Changing a nanobody against a Tianweitania surface antigen domain

The target was a surface antigen domain-containing protein from Tianweitania.

Target sequence: MSKADDVSVTTASIAGGQPADTQMISDQSTIRNAVSQADLSTLDQTGMAWTNDETGSRGAISSISEYADSGATCRKFVVSRESYNGVSLYDGDACLVNGRDWKMRAFKSM

Starting nanobody, numbered sequentially along the chain: DVQLVESGGGLVQPGGSLRLSCAASESIFRINVMAWYRQGPGEQRELVAVILGPVHTFYADSVKGRFTISRDNAKNMVYLLMSNLRPEDTAVYYCNRRKNDPWGQGTQVTVSS

Co-folded model of the target and the binder:
Amino acid sequence: MSKADDVSVTTASIAGGQPADTQMISDQSTIRNAVSQADLSTLDQTGMAWTNDETGSRGAISSISEYADSGATCRKFVVSRESYNGVSLYDGDACLVNGRDWKMRAFKSM
Amino acid sequence: DVQLVESGGGLVQPGGSLRLSCAASESIFRINVMAWYRQGPGEQRELVAVILGPVHTFYADSVKGRFTISRDNAKNMVYLLMSNLRPEDTAVYYCNRRKNDPWGQGTQVTVSS
């Protein structure tokens, strides 16, 4: 593996405005925020759309269910992500920390 | 456990159309995700189309504009309407809702040039 090729990969990341890892982190934050704000009393079959203007990604969130884990409130969900690399599905799990802050505990390709 | 049975595959000429069916062993009214996958010879299974809830549909780039996923809860069916088929669409097609659920036998689609 040549050092010159590694420099080219770095340049391509700059040209895209955000590296791939940064885009996934940003998309996960967008999804987590949408899951945390979801009104489960209207939990129906429609699901909810999400968009991330920073990355251009979008998708939908469904199957949100709330449960308790060691005293913390958590939400499990299914989400689609349409990005530059196409469409993917994920199982997600986010939990309320400190009574106010939601953290993504798991985000796994399904 | 939900069992899913694929059907509707066959041999078709390039440019042709097929509708695949996915019959569920139980009511799909409360199933929030259904997806079609395909696996070509010697390849990994790839996601082709997704329906999340009743209205949110997503497609692999290779099939956008040609394939349509839909569901009919009254009949416990999910469909994949395939139009303008190409030799590259030749694969065994599977429906499933989650990776950990059992996979069915699939239905073979062959697009002969």
């Amino acid at each position: 593996m040549s050092k010159a090729d590694d420099v080219s990969v770095t340049t391509a990341s700059i040209a895209g405005g955000q590296p791939a890892d940064t885009q996934m982190i940003s998309d996960q934050s967008t999804i987590r925020n949408a899951v945390s704000q979801a009104d489960l009393s209207t939990l129906d079959q429609t699901g909810m759309a999400w968009t991330n203007d920073e990355t251009g990604s979008r998708g939908a969130i469904s199957s949100i269910s709330e449960y308790a884990d060691s005293g913390a409130t958590c939400r499990k969900f299914v989400v689609s992500r349409e990005s530059y690399n196409g469409v993917s599905l994920y199982d997600g799990d986010a939990c309320l920390v400190n009574g106010r802050d939601w953290k993504m505990r798991a985000f796994k390709s399904m | 456990d939900v069992q899913l049975v694929e059907s509707g595959g066959g041999l078709v000429q390039p440019g042709g159309s097929l509708r695949l069916s996915c019959a569920a062993s139980e009511s799909i009214f409360r199933i929030n995700v259904m997806a079609w996958y395909r696996q070509g010879p010697g390849e990994q299974r790839e996601l082709v189309a997704v329906i999340l809830g009743p209205v949110h549909t997503f497609y692999a780039d290779s099939v956008k504009g040609r394939f349509t996923i839909s569901r009919d809860n009254a009949k416990n069916m999910v469909y994949l309407l395939m139009s303008n088929l190409r030799p590259e669409d030749t694969a065994v097609y599977y429906c499933n809702r989650r990776k950990n659920d059992p996979w069915g036998q699939g239905t073979q689609v062959t697009v002969s040039s």

All structures here, and every gain, loss or tie in binding, were computed rather than measured.

The first variant changed the binder's phenylalanine 58 to tyrosine. In CDR2, this ring lay against the target's Gly59, Ala60, Ser80, Glu82 and Val87. Predicted binding was much weaker than for the starting design, and no reliable bound structure emerged. Tyrosine adds only a hydroxyl, so the site may lack room or a hydrogen-bonding partner for it.

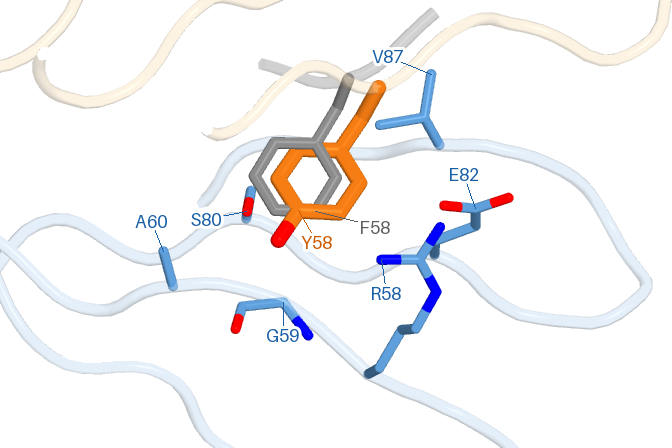
Phenylalanine 58 to tyrosine, with the old side chain gray, the new one orange, and target residues including Ser80, Glu82 and Val87 blue. In every panel, a dashed line is a polar contact in that particular model; a bond that most other predictions lack is treated as absent in the text.

Next came methionine 34 to leucine in CDR1 and proline 54 to serine in CDR2. Met34 made no lasting target contact, while Pro54 rested on the target's Gln45 and Thr46. The variant was predicted to bind more tightly and became the incumbent. Leu34 stayed off the target, but Ser54 formed a backbone-to-backbone hydrogen bond with Gln45. The binder's Leu52 also reached the target's Ile61, and its His56 reached Ala49. Replacing proline frees a backbone NH and may have let the loop settle, though either change could have contributed.

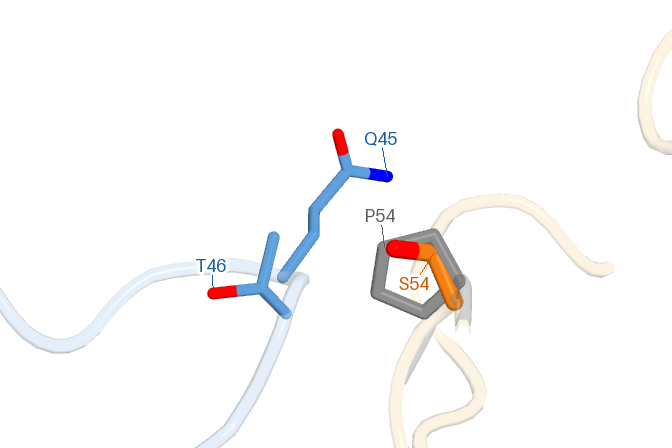
Proline 54 to serine, beside target Gln45 and Thr46.

Another variant combined asparagine 32 to glycine, leucine 52 to alanine and tyrosine 59 to aspartate. Asn32, in CDR1, hydrogen-bonded to the target's Ser63. In CDR2, Leu52 covered target Ala60, Ile61, Ser62, Val79 and Ser80, and Tyr59 grazed Val87. The set was predicted to destabilize the complex greatly, leaving its arrangement uncertain. Shortening Leu52 plausibly left a cavity, but the effects could not be separated.

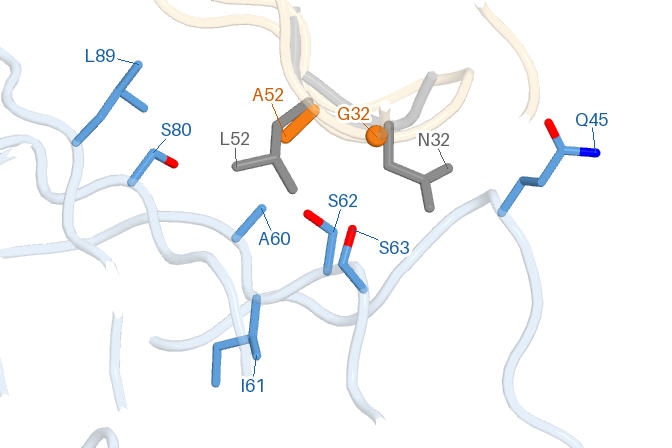
Leucine 52 to alanine and asparagine 32 to glycine, with target Ala60 through Ser63 and Ser80.

Histidine 56 to leucine was tried alone. This CDR2 histidine hydrogen-bonded to the backbone of target Thr46 and lay against Gly47, Ala49 and Ala60. The variant was predicted to bind far more weakly, with no dependable placement on the target. Leucine's side chain cannot form hydrogen bonds, so it probably left that stretch of backbone without a partner.

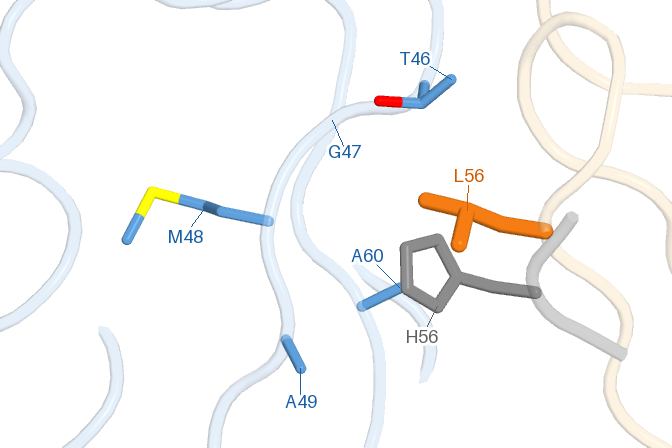
Histidine 56 to leucine, near target Thr46, Gly47, Ala49 and Ala60.

Within CDR2, serine 54 to aspartate, valine 55 to tyrosine and phenylalanine 58 to leucine were made together. Ser54 held the backbone bond to target Gln45, Val55 brushed Thr46, and Phe58 spanned a patch including Ala60, Ser80 and Val87. Predicted binding fell steeply, and the complex could not be modelled with confidence. Losing the broad, flat ring was a plausible cause, though the other changes may have shared in it.

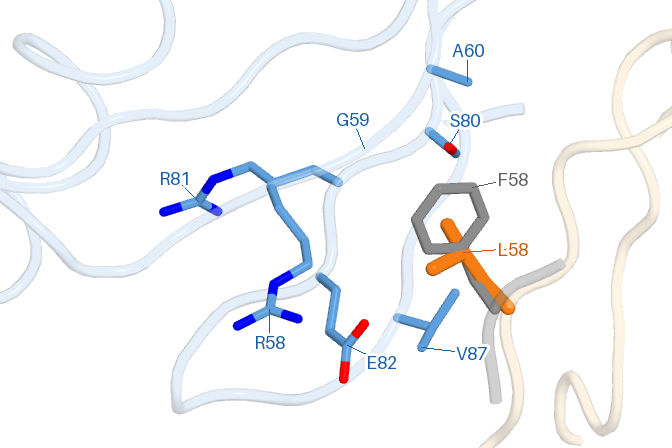
Phenylalanine 58 to leucine, with target Ala60, Ser80, Glu82 and Val87.

Phenylalanine 29 to leucine, in CDR1, was paired with tyrosine 59 to arginine. Phe29 leaned on the target's Gln45, and Tyr59 only skimmed Val87. The pair was predicted to bind much more weakly. Leu29 lost steady contact with the target, while Arg59 still skimmed Val87. These small differences did not readily explain so large a drop.

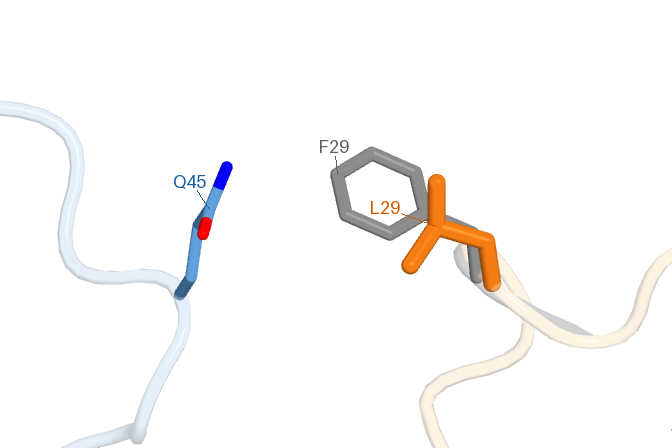
Phenylalanine 29 to leucine, beside target Gln45.

A related variant carried phenylalanine 29 to proline, glycine 53 to proline and tyrosine 59 to arginine. Alongside the Phe29 and Tyr59 contacts just described, Gly53 in CDR2 lightly touched target Gln45 and Thr46. A large destabilization was predicted, and no trustworthy binding mode appeared. Proline forbids many backbone angles open to glycine and may have distorted CDR2, but the accompanying changes were also suspects.

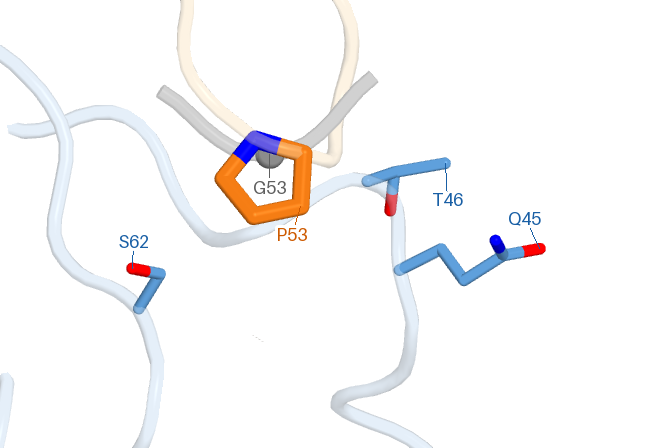
Glycine 53 to proline, laid onto the earlier design's pose, near target Gln45, Thr46 and Ser62.

Leucine 52 to phenylalanine enlarged the side chain lying across the target's Ala60 to Ser62, Val79 and Ser80. This single change was predicted to weaken binding greatly, and the binder's position became uncertain. Both residues are hydrophobic, so shape was the likely issue: a rigid ring may not fit where branched leucine did.

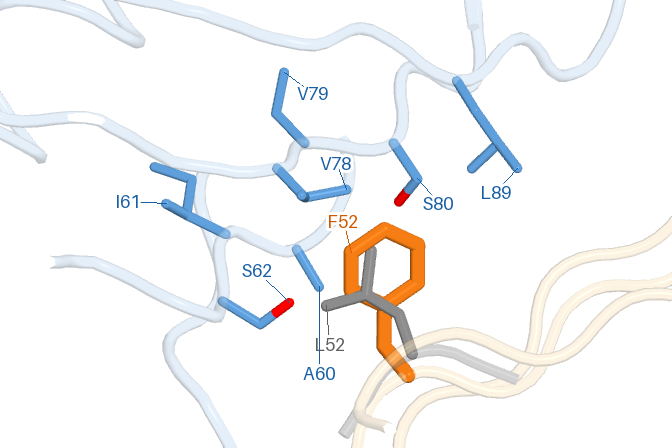
Leucine 52 to phenylalanine, among target Ala60 through Ser62 and Val78 through Ser80.

Valine 50 to leucine was then combined with leucine 52 to tryptophan. Val50, in CDR2, touched the target's Leu89, and Leu52 sat on the strands just described. Predicted binding was far weaker, without a convincing bound structure. Both changes added bulk, and crowding would agree with the phenylalanine result, although neither was isolated.

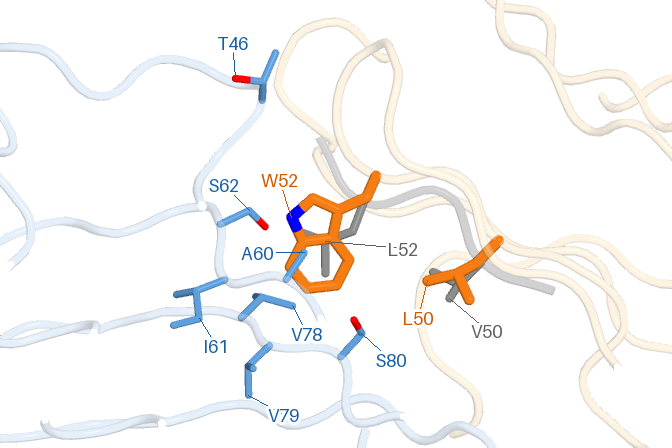
Leucine 52 to tryptophan and valine 50 to leucine, with target residues including Ala60, Val78 and Ser80.

The next variant changed threonine 57 to proline and lysine 99 to proline. Thr57, in CDR2, had no persistent target contact. Lys99, in CDR3, hydrogen-bonded to target Ser109 and rested on it and Met110. The variant was predicted to bind much more weakly and could not be placed reliably. Either proline might have disturbed the backbone, and position 57 lay directly between the binder's closely engaged His56 and Phe58.

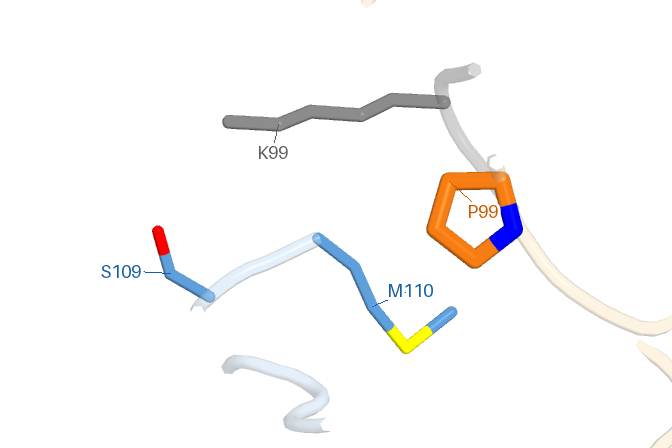
Lysine 99 to proline, beside target Ser109 and Met110.

Serine 54 to arginine came with arginine 97 to lysine in CDR3. Ser54 made its backbone bond to target Gln45, and Arg97 just reached Met110. Predicted binding was essentially unchanged, so the incumbent stayed. Arg54 only grazed Gln45, and Lys97 still brushed Met110. The binder's Leu52 traded target Ile61 for Val78, its Phe29 left Gln45, and its His56 left Gly47. The tie suggested that neither the Gln45 hydrogen bond nor the Phe29 contact was indispensable.

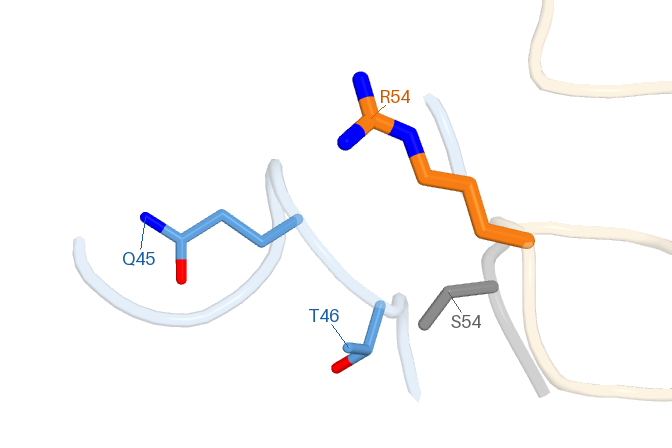
Serine 54 to arginine, beside target Gln45 and Thr46.

Asparagine 32 to proline replaced the CDR1 residue that hydrogen-bonded to the target's Ser63. The change was predicted to stabilize the complex, and this variant became the incumbent. Pro32 nestled against Ser63 and Val78, and the binder's His56 gained a hydrogen bond to the backbone of target Gly47. A compact nonpolar ring, perhaps also stiffening the loop, apparently outweighed the lost polar contact.

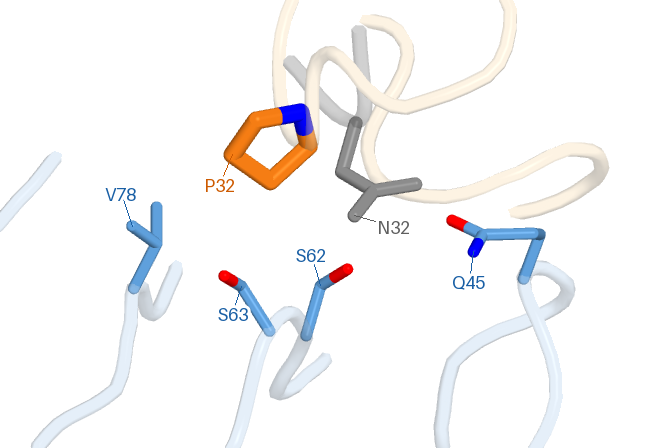
Asparagine 32 to proline, near target Ser63 and Val78.

Proline 32 to tyrosine then put a larger ring at this contact with target Ser63 and Val78. Predicted binding was weaker. Tyr32 touched Asp44 and Ser63 but not Val78, and the bond from the binder's His56 to Gly47 disappeared. The longer side chain may have shifted the binder out of its closer fit.

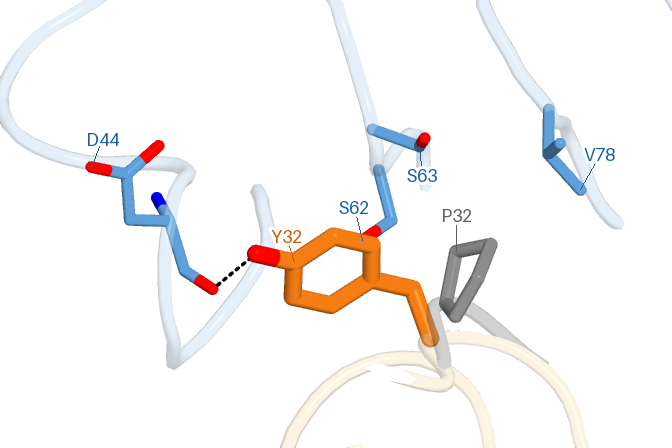
Proline 32 to tyrosine, with target Asp44, Ser63 and Val78.

Valine 33 to leucine, leucine 52 to phenylalanine and histidine 56 to leucine were tested as a group. Val33, in CDR1, contacted target Val78 and Leu89, Leu52 bridged the strands carrying Ala60 and Ser80, and His56 bonded to the Thr46 and Gly47 backbone. The group was predicted to destabilize the complex severely, and no credible arrangement was found. The changes at 52 and 56 had each been damaging alone, so little could be learned about Leu33.

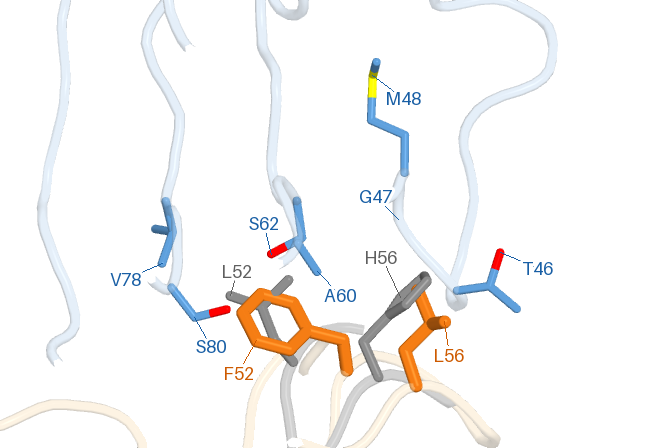
Leucine 52 to phenylalanine and histidine 56 to leucine, with target Thr46, Gly47, Ala60 and Ser80.

Histidine 56 to leucine was also repeated alone on the Pro32 incumbent, where the histidine bonded to target Thr46 and Gly47. Again the variant was predicted to bind far more weakly, with an uncertain structure. The same result on both backgrounds strengthened the case for a hydrogen-bonding side chain here.

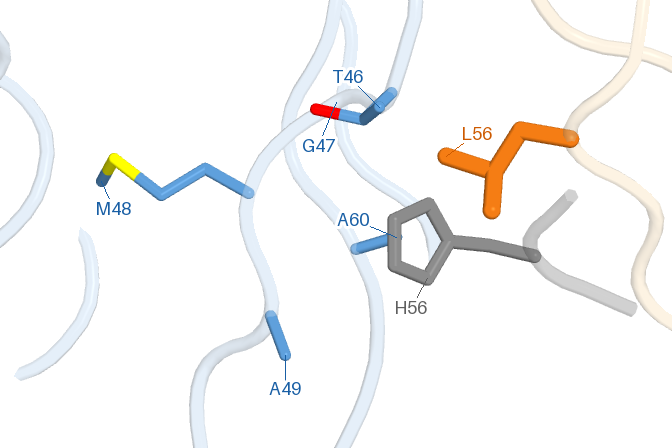
Histidine 56 to leucine, beside target Thr46 through Ala49 and Ala60.

Tyrosine 59 to tryptophan enlarged a residue in only glancing contact with the target's Val87. The variant was predicted to bind more weakly. Trp59 made the same glancing contact, and the binder's Lys99 no longer rested on target Ser109. The contacts offered no clear reason for the drop.

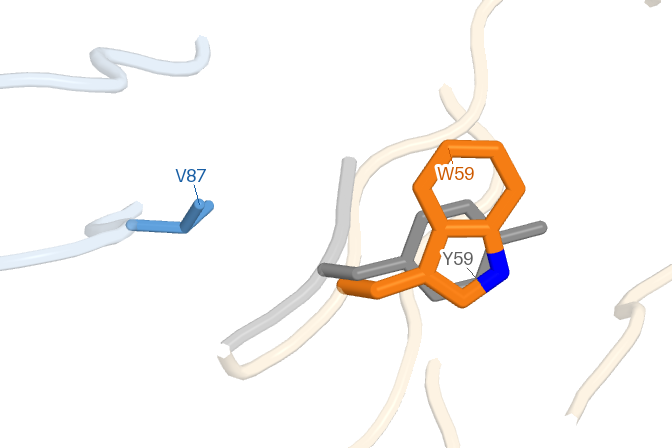
Tyrosine 59 to tryptophan, near target Val87.

In CDR3, lysine 99 to proline was combined with asparagine 100 to aspartate and aspartate 101 to glutamate. Lys99 engaged target Ser109 and Met110, while the other two had no steady target contact. Predicted binding was stronger, making this the incumbent. Pro99 lay against Met110, which the binder's Val33 now also reached, and Asp100 and Glu101 stayed clear of the target. Closer nonpolar packing around Met110 may have helped, though no change could be credited individually. The result also pointed to Pro57 as the likelier problem in the earlier proline pair.

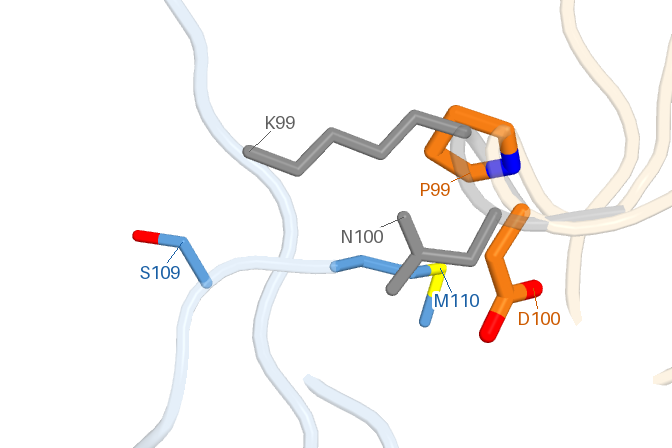
Lysine 99 to proline and asparagine 100 to aspartate, with target Ser109 and Met110.

That variant was the best overall, carrying Pro32, Leu34, Ser54, Pro99, Asp100 and Glu101. It was predicted to bind much more tightly than the starting nanobody, with a confidently modelled interface.

Final sequence: DVQLVESGGGLVQPGGSLRLSCAASESIFRIPVLAWYRQGPGEQRELVAVILGSVHTFYADSVKGRFTISRDNAKNMVYLLMSNLRPEDTAVYYCNRRPDEPWGQGTQVTVSS

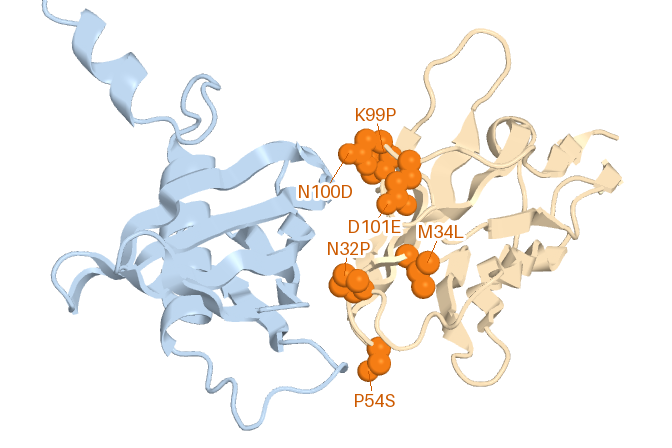
The whole final complex, with the target pale blue, the binder pale orange and side chains that differ from the start as orange spheres.

Against this target, the predictions favor a closely fitted CDR2: a medium, branched hydrophobe at Leu52, a hydrogen-bonding ring at His56 facing the target's Thr46 and Gly47 backbone, and an aromatic ring without a hydroxyl at Phe58. They favor compact proline at binder position 32, against target Ser63, and accommodate proline at 99, against Met110. The binder's Val33, Leu47 and Val50 supply nonpolar contact around target Leu89. Salt bridges from binder Lys64 to target Glu82 and from binder Arg98 to target Asp91 appeared in both the starting and final designs, but were never tested.

The predictions argue against extra bulk at binder positions 32, 52 and 59, leucine at 56 and tyrosine at 58. Less certainly, they discourage shrinking Leu52 or Phe58 and placing proline at 53 or 57.